# Side-chain substitutions in a minibinder against a Rhodobacterales NYN domain

Our target is an NYN domain-containing protein from Rhodobacterales, and the sequence here may be just one domain of it. The site spreads across strands, helices and loops, mixing hydrophobic side chains with polar and charged ones.

Here is the target: MRRSKAPENWAVVDGSNILHWREGIPDIATVREVVDALTASGLTPGVVFDANVGYKISDRYMNYKALASLLGLPVDRVMVAPKGTPADPLILQVARDLGATIVTNDRFRDWVDDYPNVLQAKELVQGGYRNGTLWLAL

And here is our starting minibinder, 64 residues long: EDVDDMTVDEIRERMKPYGGAADTFDVHADMAAAMPDGSRDNRDMISFLRAYYLFITYALGPPQ

Here is the predicted structure of the unmutated complex.
């Protein structure tokens, strides 16, 4: 049998949005919990962060290798948008190219005209915490 | 084969089969070329380009 292609059922995780889901306090463990829940549901998570994530969790810039280590993910599952580059269009471009679900509470209102097909579909998965328990609208 | 051993131009060539993702790469690679070599912004952009390459090639698989 030939070597398999890339995994199916991608979930592109808006890491910087999810970082704040627990009481608005930036917490990398929240992103790890979401990644674990997506994996348990049979999806393949990949995480995109904006450039500010390292400053919010450790007062310094952090690259994709450092964040992958904190999340317990392979380095090919995490990327960090460079300073001055919005993460939202990167997330939307990857989701379009992969046909992936996007996990975020962001409505992407500034990008509706640029990515109408992605934003019209049922490809946004929202979530949050209820009584200390993570919920995802899978 | 280690992405840390590849130049931006070498990665650019390998990105070409990936359509729109290659276009995104090219825009940021051009930004990196306009930055002073070794500056903080240049190094951060190159780090992003390497991560982007790994992410996209894992997600879409190798070209045919």

All the structures are computed, so every effect on binding is a prediction rather than a measurement. Each design is made from the best one so far, the incumbent, and compared with it.

## Aspartate 44 to glutamate

We begin in the binder's third helix, where aspartate 44 to glutamate gives a large predicted gain. Both acids rest against target Tyr61. Elsewhere, binder Arg50 now meets target Tyr64 and binder Tyr52 meets target Leu90, while binder Leu60 eases off target Leu98. Perhaps the extra methylene lets the helix settle better. This design becomes the incumbent.

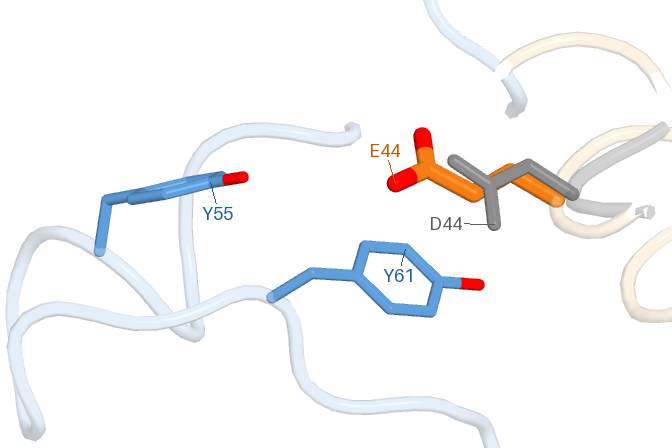
Aspartate 44 to glutamate, with the old side chain gray, the new one orange, and target Tyr55 and Tyr61 blue. Here and below, any dashes link polar atoms that lie close in one sampled model; the discussion ignores those that don't recur across predictions.

## Valine 3 to tryptophan

For valine 3 to tryptophan, in the binder's opening loop, the predicted effect is negative. Valine only grazes target Tyr64, whereas tryptophan hydrogen-bonds to it and leans on target Val75. These added contacts don't explain the loss. We keep valine.

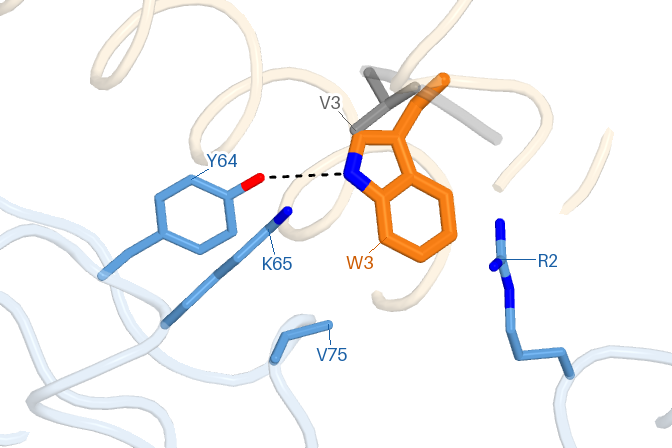
Valine 3 to tryptophan, with target Tyr64, Lys65 and Val75.

## Arginine 40 to tryptophan and methionine 45 to leucine

Together, arginine 40 to tryptophan and methionine 45 to leucine leave the prediction essentially unchanged. Both sit in the third helix. Position 40 has no lasting target contact either way, and leucine covers target Pro82 as methionine does. Binder His28 loses its hydrogen bond to target Thr85. The incumbent stays.

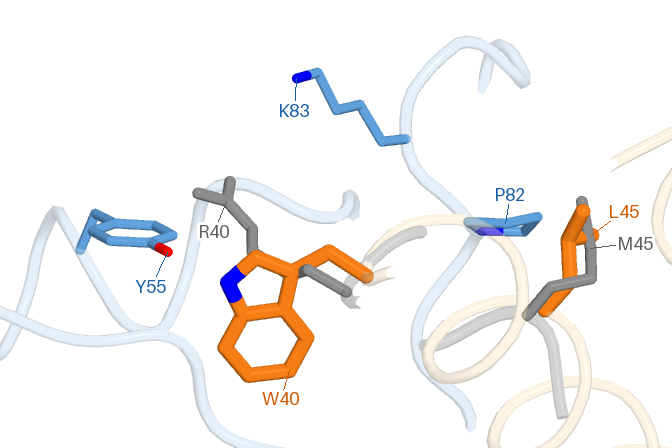
Arginine 40 to tryptophan and methionine 45 to leucine, with target Tyr55, Pro82 and Lys83.

## Valine 3 to phenylalanine and aspartate 41 to glutamine

Pairing valine 3 to phenylalanine with aspartate 41 to glutamine brings a predicted loss. Phenylalanine, like valine, merely brushes target Tyr64. In the third helix, glutamine gives up aspartate's faint contact with target Lys83. Removing a negative charge near that lysine may matter, but contacts also shift elsewhere, and we can't separate the substitutions. Neither is kept.

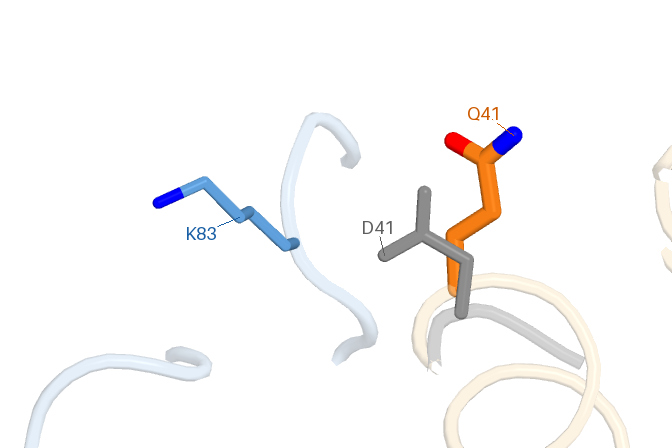
Aspartate 41 to glutamine, with target Lys83.

## Arginine 40 to leucine

Arginine 40 to leucine is predicted to be neutral. Neither side chain engages the target consistently, which probably explains why dropping the charge matters so little. Arginine stays.

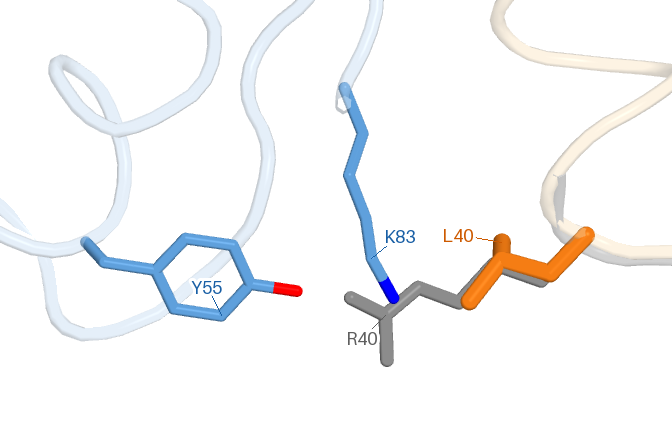
Arginine 40 to leucine, with target Tyr55 and Lys83.

## Glycine 61 to leucine

In the binder's tail loop, glycine 61 to leucine makes no appreciable predicted difference. Glycine skims target Ala6, and leucine finds no stable partner for its added hydrophobic surface. We keep glycine.

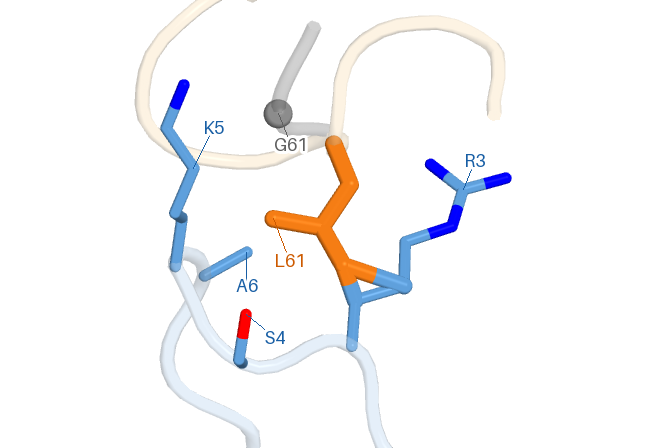
Glycine 61 to leucine, with target Arg3, Ser4, Lys5 and Ala6.

## Glutamate 44 to phenylalanine

With glutamate 44 to phenylalanine, we see a large predicted loss. Glutamate lies against target Tyr61, but this design can't be placed reliably on the target, so we have no new contacts to read. A rigid ring may fit poorly where a long, flexible acid is comfortable. Glutamate remains.

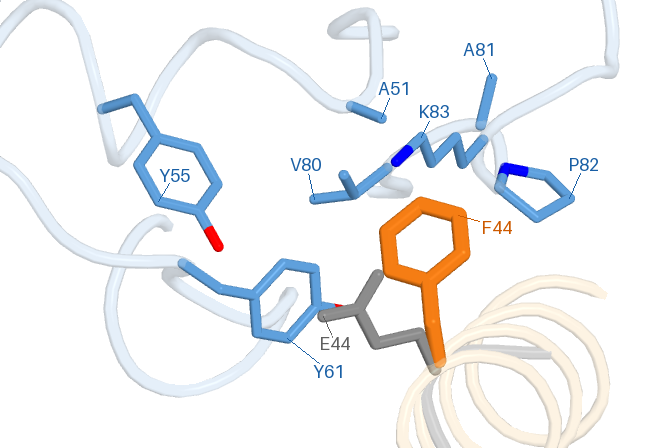
Glutamate 44 to phenylalanine, laid onto the earlier design's pose, with target Tyr55, Tyr61, Pro82 and Lys83.

## Histidine 28 to threonine

Turning to the second helix, histidine 28 to threonine leaves predicted binding about level. Histidine touches and hydrogen-bonds to target Thr85, while the shorter threonine just reaches target Pro82. That hydrogen bond looks dispensable, though the incumbent keeps its place.

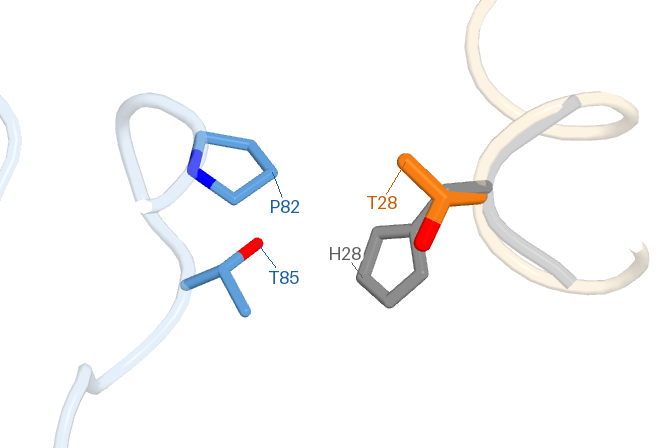
Histidine 28 to threonine, with target Pro82 and Thr85.

## Leucine 54 to alanine

For leucine 54 to alanine, in the third helix, the predicted effect is strongly negative. Leucine spans target Tyr64 and Asp76, and alanine retains only Asp76. The likely cost is the lost hydrophobic packing against the tyrosine ring. Leucine stays.

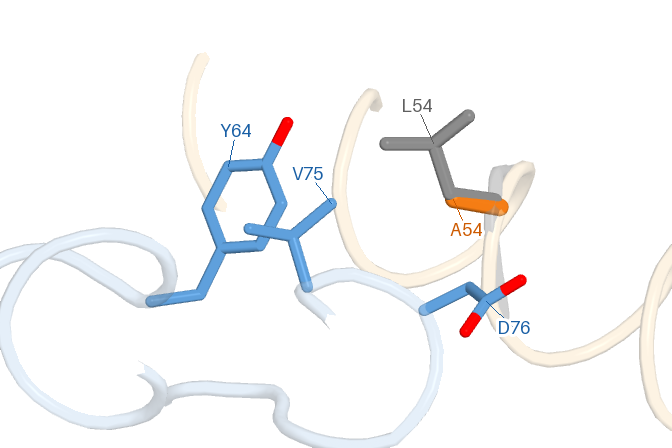
Leucine 54 to alanine, with target Tyr64, Val75 and Asp76.

## Leucine 60 to serine

At the end of that helix, leucine 60 to serine is a predicted draw. Leucine makes only glancing contact with target Ser4, Lys5, Ala6, Asp97 and Leu98, and serine still brushes Ala6 and Leu98. Apparently there is little to lose here. The incumbent stands.

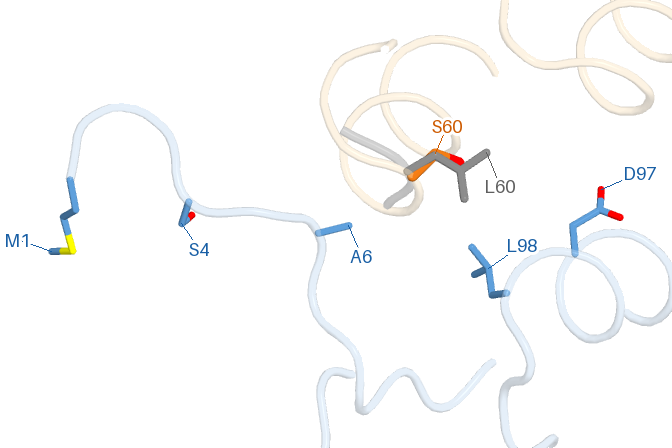
Leucine 60 to serine, with target Ala6, Asp97 and Leu98.

## Phenylalanine 48 to isoleucine and phenylalanine 55 to isoleucine

Changing phenylalanine 48 to isoleucine and phenylalanine 55 to isoleucine produces a large predicted loss. Both belong to the third helix. Position 48 keeps target Pro82 but trades Ala81 and Leu90 for Val80. Position 55 keeps target Arg77 and Met79 but trades Trp10, Gly46 and Val94 for Asp76.

The smaller, branched side chains probably can't fill this largely hydrophobic surface as the rings do, though we can't divide the loss between them. Both phenylalanines remain.

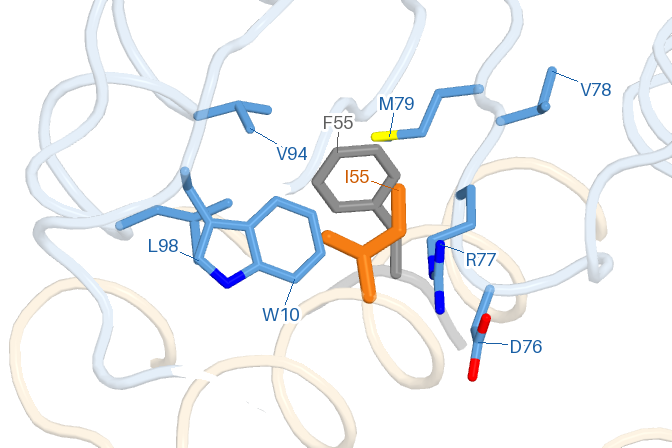
Phenylalanine 55 to isoleucine, with target Trp10, Asp76, Arg77, Met79 and Val94.

## Glycine 61 to methionine

Glycine 61 to methionine leaves the prediction about where it is. Methionine makes fuller contact with target Ala6 than glycine does, and binder Leu60 settles against target Leu98. This peripheral packing brings no evident benefit, so glycine stays.

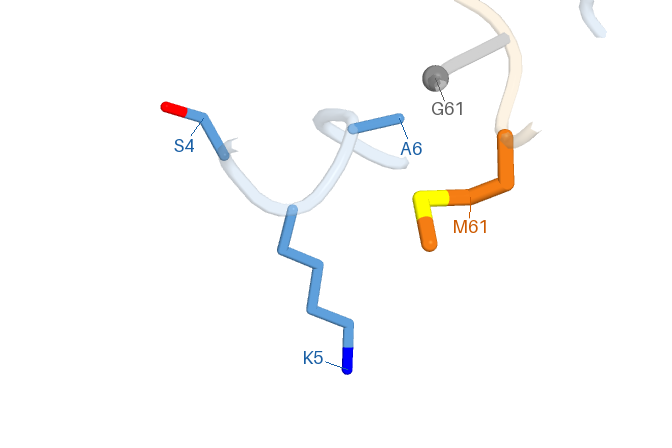
Glycine 61 to methionine, with target Ser4, Lys5 and Ala6.

## Leucine 60 to tyrosine

For leucine 60 to tyrosine, the predicted effect is positive. Where leucine sits loosely, tyrosine lies against target Asp97 and Leu98 and hydrogen-bonds to Asp97. Binder Tyr52 and the backbone of binder Gly20 also gain hydrogen bonds to target Gln93, as nearby packing rearranges. A ring bearing a hydroxyl plausibly suits a spot that is part hydrophobic, part acidic. This is our new incumbent.

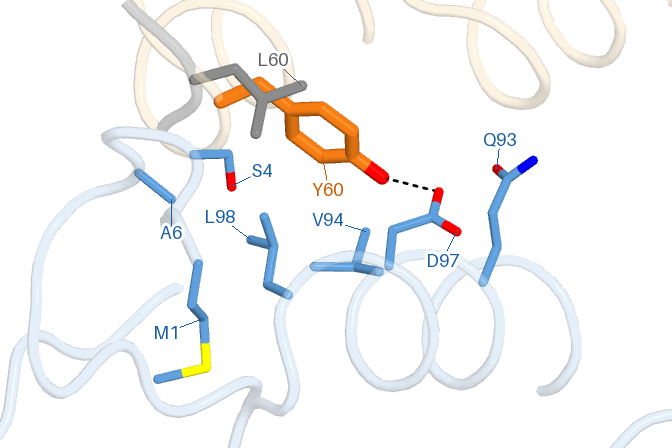
Leucine 60 to tyrosine, with target Gln93, Val94, Asp97 and Leu98.

## Tyrosine 58 to aspartate

Tyrosine 58 to aspartate, also in the third helix, gives a large predicted loss. Tyrosine covers target Pro7, Trp10, Thr44, Asp76 and Arg77, hydrogen-bonding to the arginine. Aspartate forms a salt bridge with that arginine, but sheds much of the packing and puts its charge beside target Asp76. Repulsion and lost packing are both possible causes. The incumbent holds.

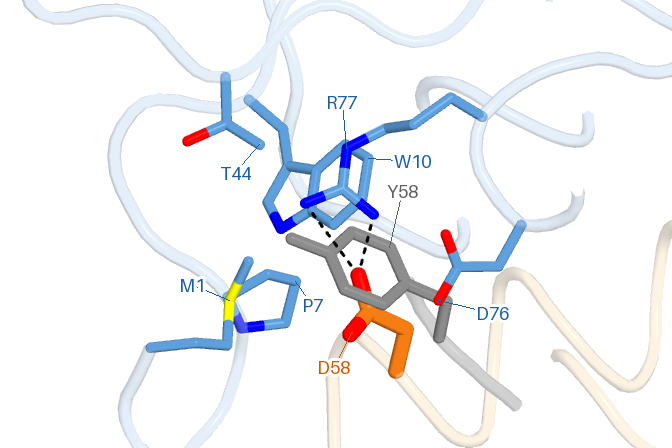
Tyrosine 58 to aspartate, with target Trp10, Asp76 and Arg77.

## Glycine 20 to alanine

In the second helix, glycine 20 to alanine has no clear predicted effect. Glycine's backbone hydrogen bond to target Gln93 gives way to light contact with target Gln93 and Arg96, so that bond seems inessential. We don't take up alanine.

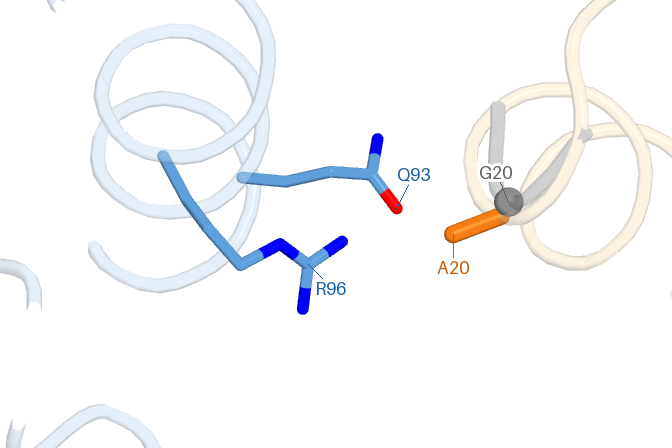
Glycine 20 to alanine, with target Gln93 and Arg96.

## Glycine 20 to serine and tyrosine 58 to alanine

Combining glycine 20 to serine with tyrosine 58 to alanine yields a predicted gain. Serine preserves the backbone bond to target Gln93 and adds hydrogen bonds to target Arg96 and Asp97. Of tyrosine's partners, alanine retains just target Trp10 and Asp76, while binder Phe55 regains target Val94.

Neither substitution is tested alone, so the credit goes to the pair. Still, the tolerance of alanine here suggests that aspartate's trouble at position 58 is more charge than size. Both substitutions join the incumbent.

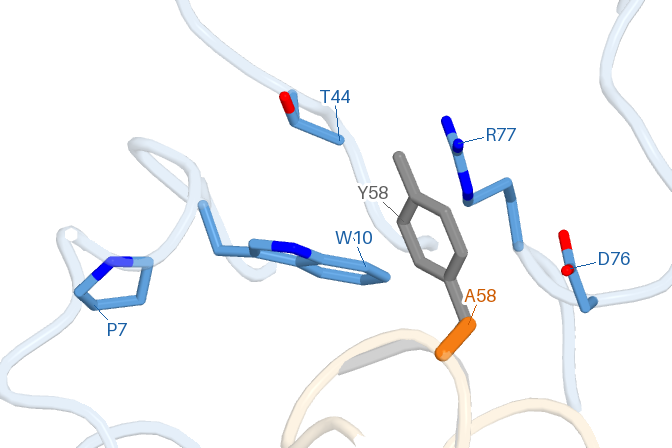
Tyrosine 58 to alanine, with target Trp10, Asp76 and Arg77.

## Leucine 54 to tyrosine and tyrosine 60 to lysine

With leucine 54 to tyrosine and tyrosine 60 to lysine, the predicted effect is negative. Position 54 still contacts target Tyr64 and Asp76. Lysine touches target Asp97 and hydrogen-bonds to its backbone, but lacks the ring's packing against target Val94 and Leu98. Binder Ser20 and Tyr52 also lose hydrogen bonds. Either substitution could be responsible, and neither is kept.

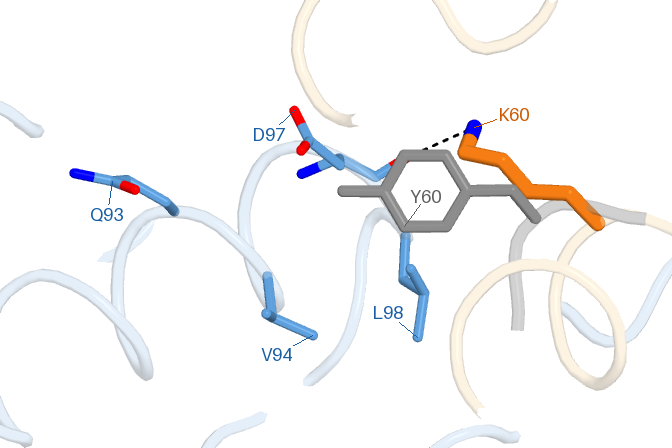
Tyrosine 60 to lysine, with target Gln93, Val94, Asp97 and Leu98.

## The substitutions taken together

Our best design carries glycine 20 to serine, aspartate 44 to glutamate, tyrosine 58 to alanine and leucine 60 to tyrosine. It shows a large predicted gain over the start, with a confidently modeled interface.

Its sequence is: EDVDDMTVDEIRERMKPYGSAADTFDVHADMAAAMPDGSRDNREMISFLRAYYLFITAAYGPPQ

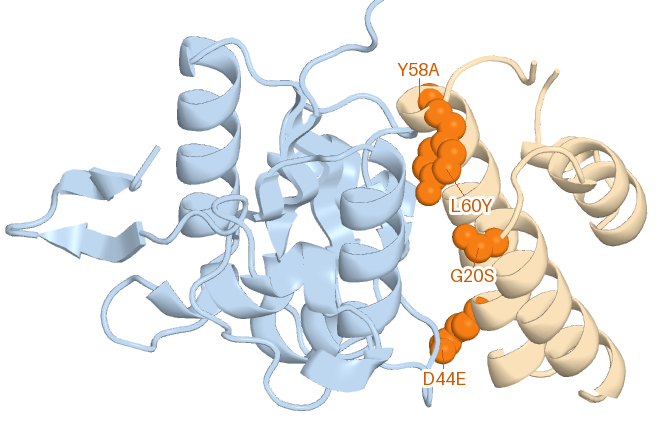
The whole final complex, with the target pale blue, the binder pale orange and the side chains that differ from the start as orange spheres.

So what does this target want? The predictions favor an interface carried by the binder's third helix. They favor keeping the aromatic pair, Phe48 against target Pro82 and Leu90 and Phe55 against target Trp10, Met79 and Val94, along with a leucine at 54 to reach target Tyr64. Around that core, they favor glutamate at 44 beside target Tyr61, tyrosine at 60 against target Asp97 and Leu98, and a hydrogen-bonding serine at 20 paired with a small, neutral alanine at 58.

Binder positions 28, 40, 45 and 61 appear indifferent to the substitutions tried. The predictions argue against an acid at 58, phenylalanine at 44, tryptophan at 3 and shrinking the hydrophobic side chains at the center of the interface.